The target is a STAS domain-containing protein. Its binding site was mostly helical, with a hydrophobic patch bordered by positively charged side chains.

Target sequence: MEIRTLFDEVPYEFALEGRLDTNTAPQLEDFVGDLYAQAVSDIVVDMKKCDFVSSAGLRVIVAMQKRASSSNGSLVFRHVQDEVMDVFQMTGFDKILTFV

The binder was a 125-residue nanobody that began as: QVQLVETGGGLVQTGGSLRLSCKASGRTSSIAIMGWFRQAPGKERDFVAKISRRDGSTTYADSVKGRFTISRDNASNMVYLLMNNLKPEDTAVYYCAASAFRFDWDDDEDWYLYWGQGTQVTVSS

The two are predicted to dock like this:
Amino acid sequence: MEIRTLFDEVPYEFALEGRLDTNTAPQLEDFVGDLYAQAVSDIVVDMKKCDFVSSAGLRVIVAMQKRASSSNGSLVFRHVQDEVMDVFQMTGFDKILTFV
Amino acid sequence: QVQLVETGGGLVQTGGSLRLSCKASGRTSSIAIMGWFRQAPGKERDFVAKISRRDGSTTYADSVKGRFTISRDNASNMVYLLMNNLKPEDTAVYYCAASAFRFDWDDDEDWYLYWGQGTQVTVSS
Repeated sequence: MEIRTLFDEVPYEFALEGRLDTNTAPQLEDFVGDLYAQAVSDIVVDMKKCDFVSSAGLRVIVAMQKRASSSNGSLVFRHVQDEVMDVFQMTGFDKILTFV
Repeated sequence: QVQLVETGGGLVQTGGSLRLSCKASGRTSSIAIMGWFRQAPGKERDFVAKISRRDGSTTYADSVKGRFTISRDNASNMVYLLMNNLKPEDTAVYYCAASAFRFDWDDDEDWYLYWGQGTQVTVSS
């Protein structure tokens, strides 16, 4: 999975490219951990090229949402593919996450 | 978006009973599961019980099965934990928690987005 920075100011925007699964979820966790250490509080995630999210990936997304809520920041997802949106809807993430 | 407030904690003797209550307010229609966790001094926070708002199904930690009962009142947005036959090892801060997710892959606290401030339960010998 590739994580590609699209905009590095406010909001900080990055793209996920590939699969967010058990093997790649730690990569996302480390990446956003570095952003949080830099006091980034407003994040946009572009998912145009992300075609799969596993439970391991969803766990990282939950942690990101918890951080956004506790820091009075924002977390927004863009260009979610139909298959991934189906997963969000089945799991209830569609009621919690913000999409544009 | 969801606030949880626990009540009913206190001091009780071994073998006694307590009923904890948790009231949910705010965007409560987004809650799919409510549960209880507890944290004893010097220990990690552990799962106690959960109940589904949709069908009322329940899951209990092995350490409390047969002694504790979780129940709900969806109309009032309440969840209860009836704790019978209390033991000194049940001494902990008890937290009400809520999850918006329609499933719970495990009893891990990571899936719970909303938490109360906790209520102390102390069981004296």

All structures and binding outcomes here were estimated by computation, and none was measured. Numbering runs sequentially along each chain and follows no antibody scheme.

At the start, the binder's CDR3 loop formed the interface. Its A100, F101, F103, W105, W111 and L113 covered a surface including target L58, V62, T91, F93 and I96, while its D106, D108 and D110 formed salt bridges with target R59. Each candidate was made from, and compared with, the best design so far, called the parent.

## Candidate 1: F103I

On a quick pass, F103I seemed neutral for predicted binding. Isoleucine rested against target T91 as phenylalanine had, suggesting that this contact did not need a ring. Binder R102 gained a hydrogen bond to the target M90 backbone and binder W111 reached target F93, while binder W105 lost target L58. The parent stayed.

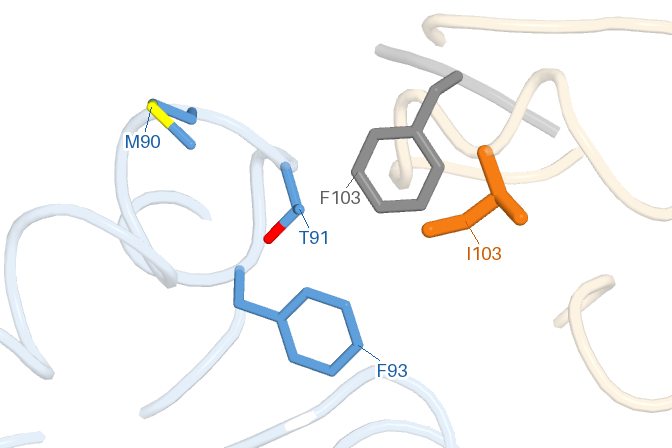
F103I beside target M90, T91 and F93, with the old side chain gray, the new one orange and target residues blue. Here and below, any dashes link polar atoms that lie close in one sampled model; only those that persist from model to model count as bonds in the text.

## Candidate 2: D110W

The change was D110W, and the computed verdict was destabilizing for binding. The aspartate had paired with target R59 and hydrogen-bonded through its backbone to target K66. The variant could not be placed reliably, but trading a complementary charge for a bulky ring was a plausible cause. The edit was dropped.

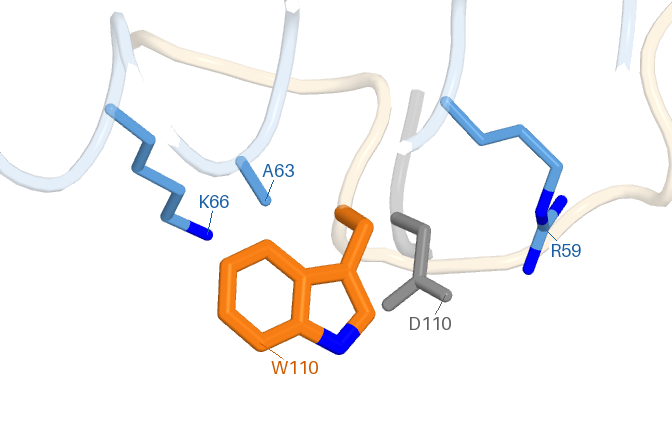
D110W with target R59, A63 and K66.

## Candidate 3: A100L, D106K, L113W

The call for A100L, D106K and L113W was that predicted binding went down. In the parent, A100 and L113 touched target I96, L113 also met target K66, and D106 paired with target R59. No dependable pose emerged. Lysine may have repelled that arginine, although the two larger hydrophobic residues could also have contributed. None was kept.

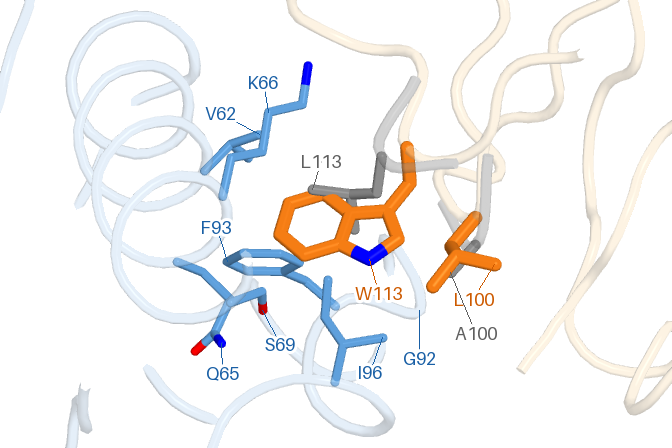
L113W and A100L near target V62, K66, F93 and I96.

## Candidate 4: S30D, R53W, A100F

Together, S30D, R53W and A100F improved modelled binding. In the binder's CDR1, S30 had lacked a steady contact, whereas D30 formed a salt bridge with target K95, whose backbone also gained a hydrogen bond from binder R27. Binder F100 offered target I96 a larger hydrophobic surface than alanine had. Position 53, in CDR2, made no lasting contact before or after.

Binder F101 and W111 also reached target G92 and F93 respectively, while binder W105 lost target L58. Charge pairing and fuller packing may both have helped, but no edit was tested alone. All three entered the new parent.

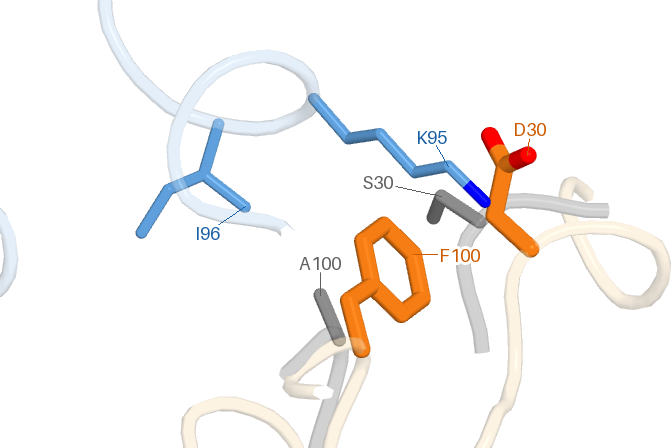
A100F and S30D with target K95 and I96.

## Candidate 5: W111Q

For the W111Q variant, the expected strength of binding shrank sharply. The tryptophan had spanned target L58, R59, V62 and F93. Glutamine, smaller and polar, probably could not cover that largely hydrophobic surface, though its placement was uncertain. The tryptophan was retained.

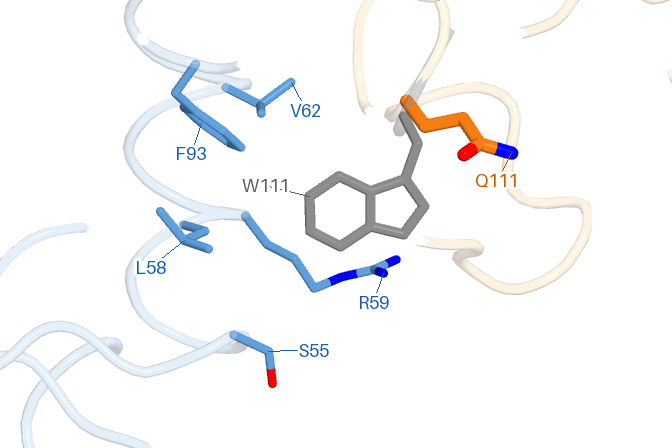
W111Q among target S55, L58, R59, V62 and F93.

## Candidate 6: F101N, D110G

At a glance, F101N with D110G seemed to hurt predicted binding badly. Binder F101 had nestled against target V62, G92, F93 and I96, and binder D110 had paired with target R59. The variant had no trustworthy pose. Lost hydrophobic packing, lost charge or a more flexible loop could each have mattered, and both edits were discarded.

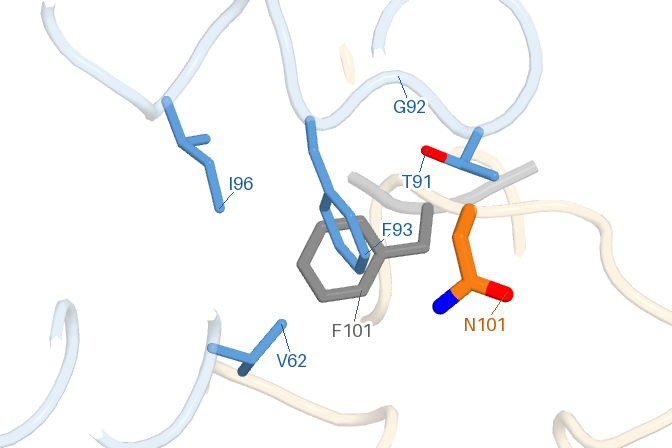
F101N with target V62, G92, F93 and I96.

## Candidate 7: D30N, R102P

For D30N with R102P, the computed verdict was strongly destabilizing for binding. Binder D30 had paired with target K95, while binder R102 had bonded to the backbones of target Q89 and T91 and formed a salt bridge with target D94. The new contacts were unresolved. Asparagine lacks the charge, and proline cannot donate a backbone hydrogen bond, so either could have hurt. The parent stood.

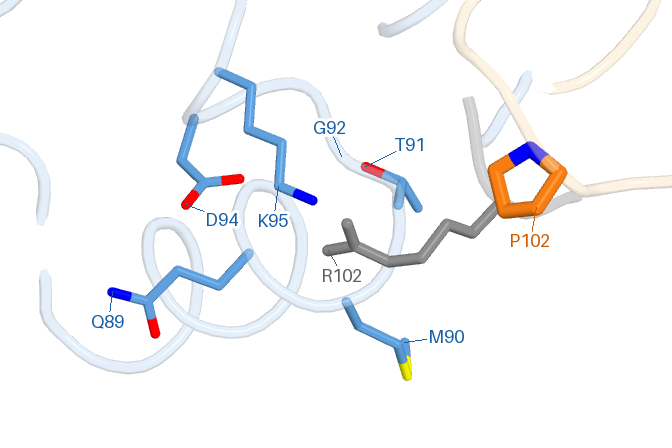
R102P near target Q89, T91, D94 and K95.

## Candidate 8: F101V

With F101V, the call was that predicted binding went up. Phenylalanine had touched target V62, G92, F93 and I96, and valine kept only F93. Binder F103 and L113 also lost some packing, while binder R102 gained a hydrogen bond to the target M90 backbone. The contacts did not readily explain the gain, although a smaller side chain may have eased the loop's fit. V101 was carried forward.

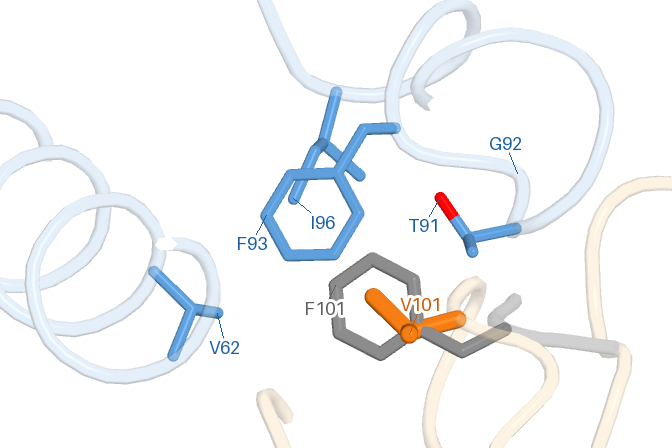
F101V beside target V62, G92, F93 and I96.

## Candidate 9: F100M, Y112K, L113F

F100M, Y112K and L113F together greatly weakened modelled binding. Binder F100 and L113 had both leaned on target I96, and the backbone of binder Y112 had bonded to target K66. With no reliable pose, disturbed packing and repulsion between lysines remained only possibilities. All three edits were dropped.

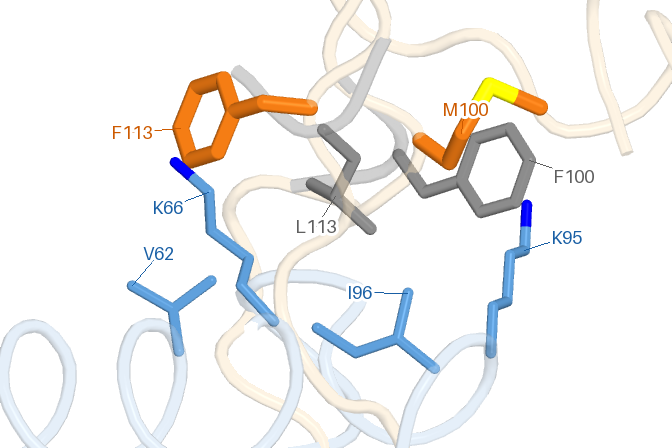
F100M and L113F laid onto the parent's pose, with target V62, K66, K95 and I96.

## Candidate 10: W105Y, D110G, W111Q

For the W105Y, D110G and W111Q variant, expected binding strength fell steeply. Binder W105 had covered target S55 and T91, binder D110 had paired with target R59, and binder W111 had lain across the hydrophobic patch. No clear arrangement replaced these contacts. W111Q had been very damaging alone and may have been enough to explain the loss. The parent was unchanged.

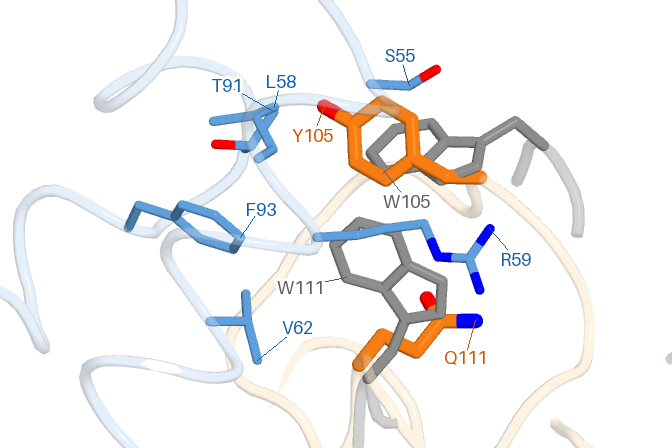
W111Q and W105Y with target S55, L58, R59, V62, T91 and F93.

## Candidate 11: R102I

On a quick pass, R102I seemed to hurt predicted binding. Isoleucine preserved the packing and backbone hydrogen bond with target T91, but lost arginine's bonds to the backbones of target Q89 and M90. That loss apparently outweighed any relief from removing a positive charge near target K95. The edit was not adopted.

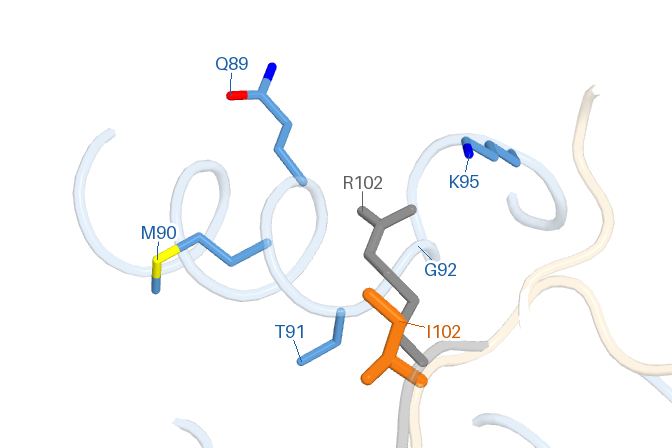
R102I near target Q89, M90, T91 and K95.

## Candidate 12: R102N

The change was R102N, and the computed verdict was destabilizing for binding. Asparagine kept only the backbone bond to target T91. Although polar, it was probably too short to reach target Q89 and M90 as arginine had. The parent remained.

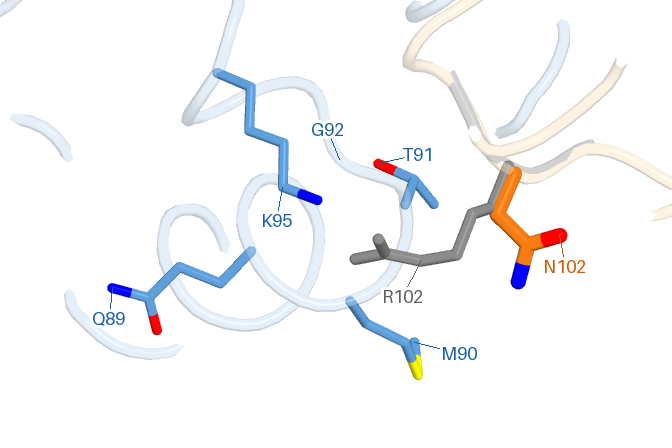
R102N near target Q89, M90, T91 and K95.

## Candidate 13: V101L

The call for V101L was that predicted binding rose. Valine had touched only target F93, whereas leucine also reached target G92 and I96, suggesting that its extra carbon filled the space better. Binder W105 regained target L58, and the backbone of binder E109 bonded to target K66. In exchange, binder R102 lost its bond to target Q89, and binder D108 and W111 lost packing against target R59 and F93 respectively. This became the parent.

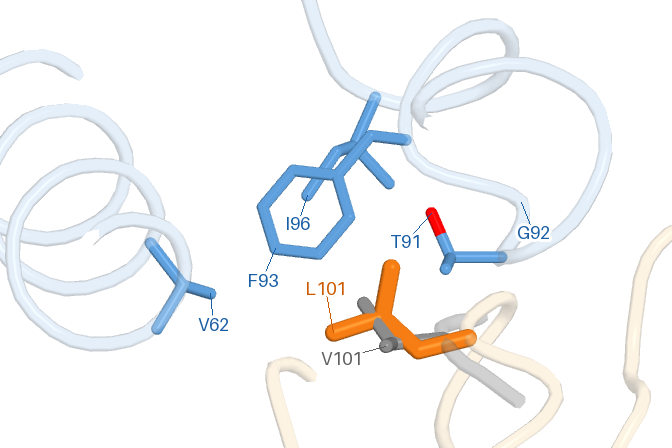
V101L with target V62, G92, F93 and I96.

## Candidate 14: S99T, R102I

S99T with R102I improved modelled binding. Binder position 99 had no steady target contact in either form, and binder I102 kept arginine's packing and backbone bond with target T91. Binder L101, D108 and W111 gained packing against target V62, R59 and F93 respectively, while binder E109 lost its bond to target K66.

R102I alone had been unfavorable earlier, but in this parent the arginine no longer bonded to target Q89 or M90, so replacing it may have cost less. Threonine might also have adjusted the loop. Their effects could not be separated, and both edits were kept.

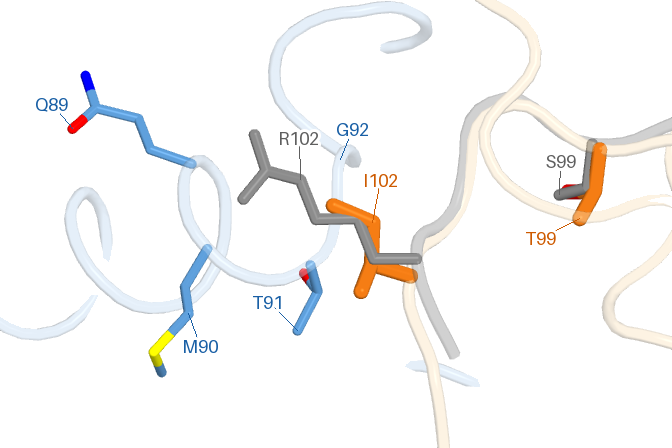
R102I and S99T with target Q89, M90, T91 and G92.

## Candidate 15: Y112F

At first look, Y112F seemed neutral for predicted binding. Both residues bonded to target K66 through the binder's backbone, so the tyrosine hydroxyl appeared dispensable. The parent kept Y112.

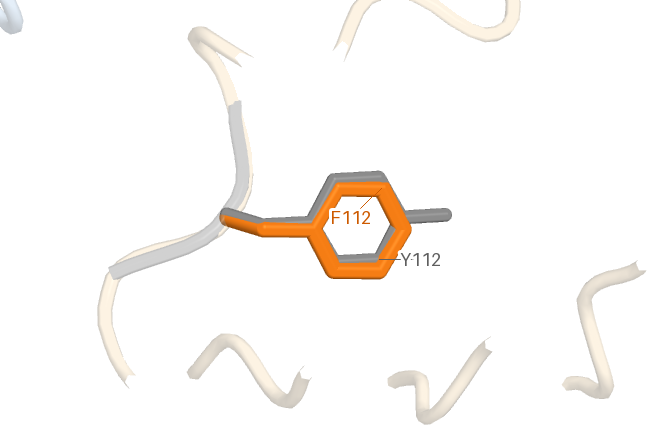
Y112F, with no target residue near enough to be drawn.

## Candidate 16: D106E

For D106E, the computed verdict was destabilizing for binding. Glutamate maintained the salt bridge with target R59, but neighboring binder W105 lost contact with target T91. The longer acid may have shifted the loop despite conserving the charge. Aspartate stayed.

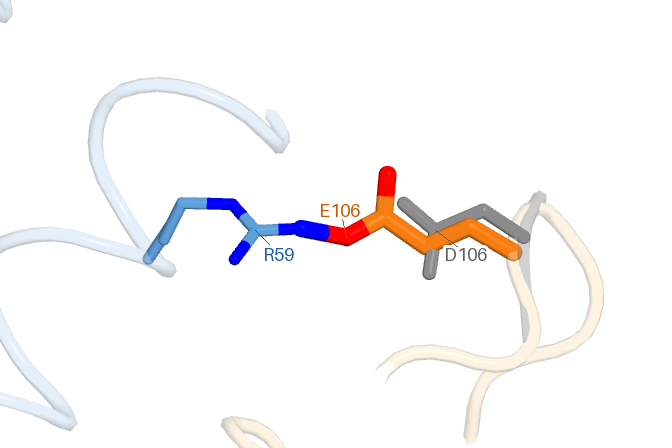
D106E with target R59.

## Candidate 17: Y112E

With Y112E, the call was that predicted binding dropped sharply. Tyrosine's only steady contact had been its backbone bond to target K66, and the variant could not be positioned with confidence, so the contacts left this unexplained. Since phenylalanine was tolerated, the ring may have supported the binder's own loop. The edit was rejected.

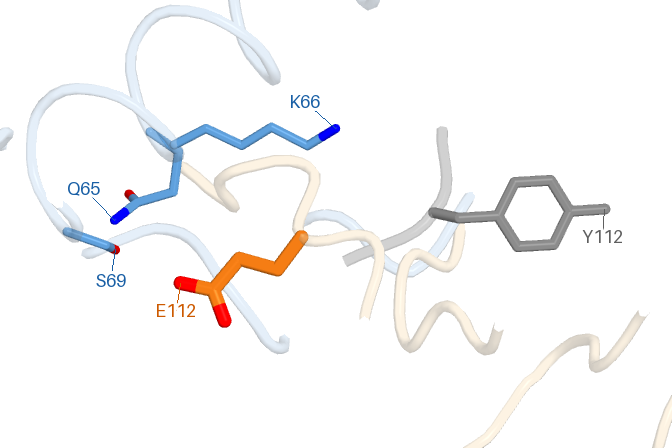
Y112E laid onto the parent's pose, with target Q65, K66 and S69.

## Candidate 18: L101F

For the L101F variant, the expected strength of binding shrank. Both side chains touched target V62, G92, F93 and I96. Binder F103 gained contact with target T91, while binder D108 lost packing against target R59. As valine had also outperformed phenylalanine, the rigid ring probably fitted this spot less comfortably. Leucine was retained.

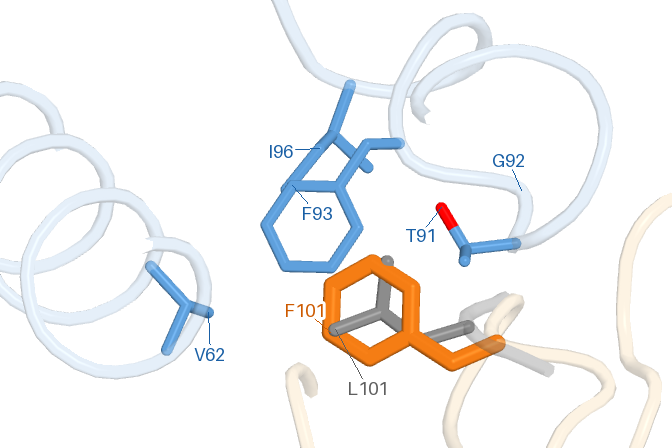
L101F among target V62, G92, F93 and I96.

## What this target wanted

Candidate 14 was the best design overall, with a confidently modelled interface and far better predicted binding than the start. It carried S30D, R53W, S99T, A100F, F101L and R102I.

Final sequence: QVQLVETGGGLVQTGGSLRLSCKASGRTSDIAIMGWFRQAPGKERDFVAKISWRDGSTTYADSVKGRFTISRDNASNMVYLLMNNLKPEDTAVYYCAATFLIFDWDDDEDWYLYWGQGTQVTVSS

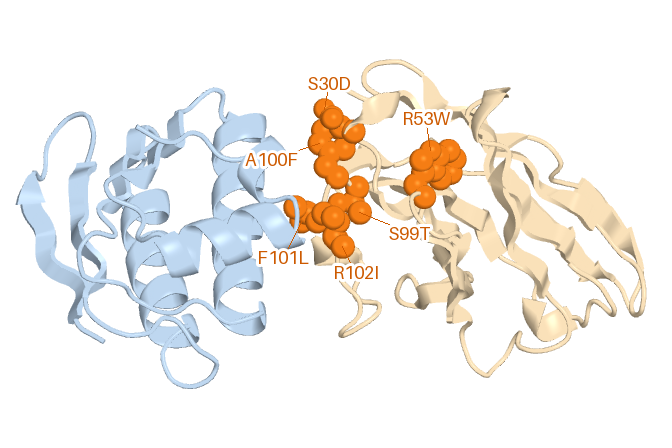
The final complex, with the target pale blue, the binder pale orange and side chains that differ from the start as orange spheres.

The predictions favored hydrophobic CDR3 side chains over target L58, V62, F93 and I96. Binder W111 gave broad coverage, supported by F100 and W105, while position 101 did best with leucine, ahead of valine or phenylalanine. Binder position 102 held target T91 through its backbone, and its preferred side chain appeared to depend on the surrounding loop.

Around that core, the favored designs set acids against the target's bases: binder D106, D108 and D110 at target R59, and binder D30 near target K95. An aromatic ring was also preferred at binder position 112. The predictions argued against glutamine at 111, tryptophan at 110, and glutamate at either 112 or 106. Combinations that removed the binder's contacting acids also fared poorly, though other edits may have shared the blame.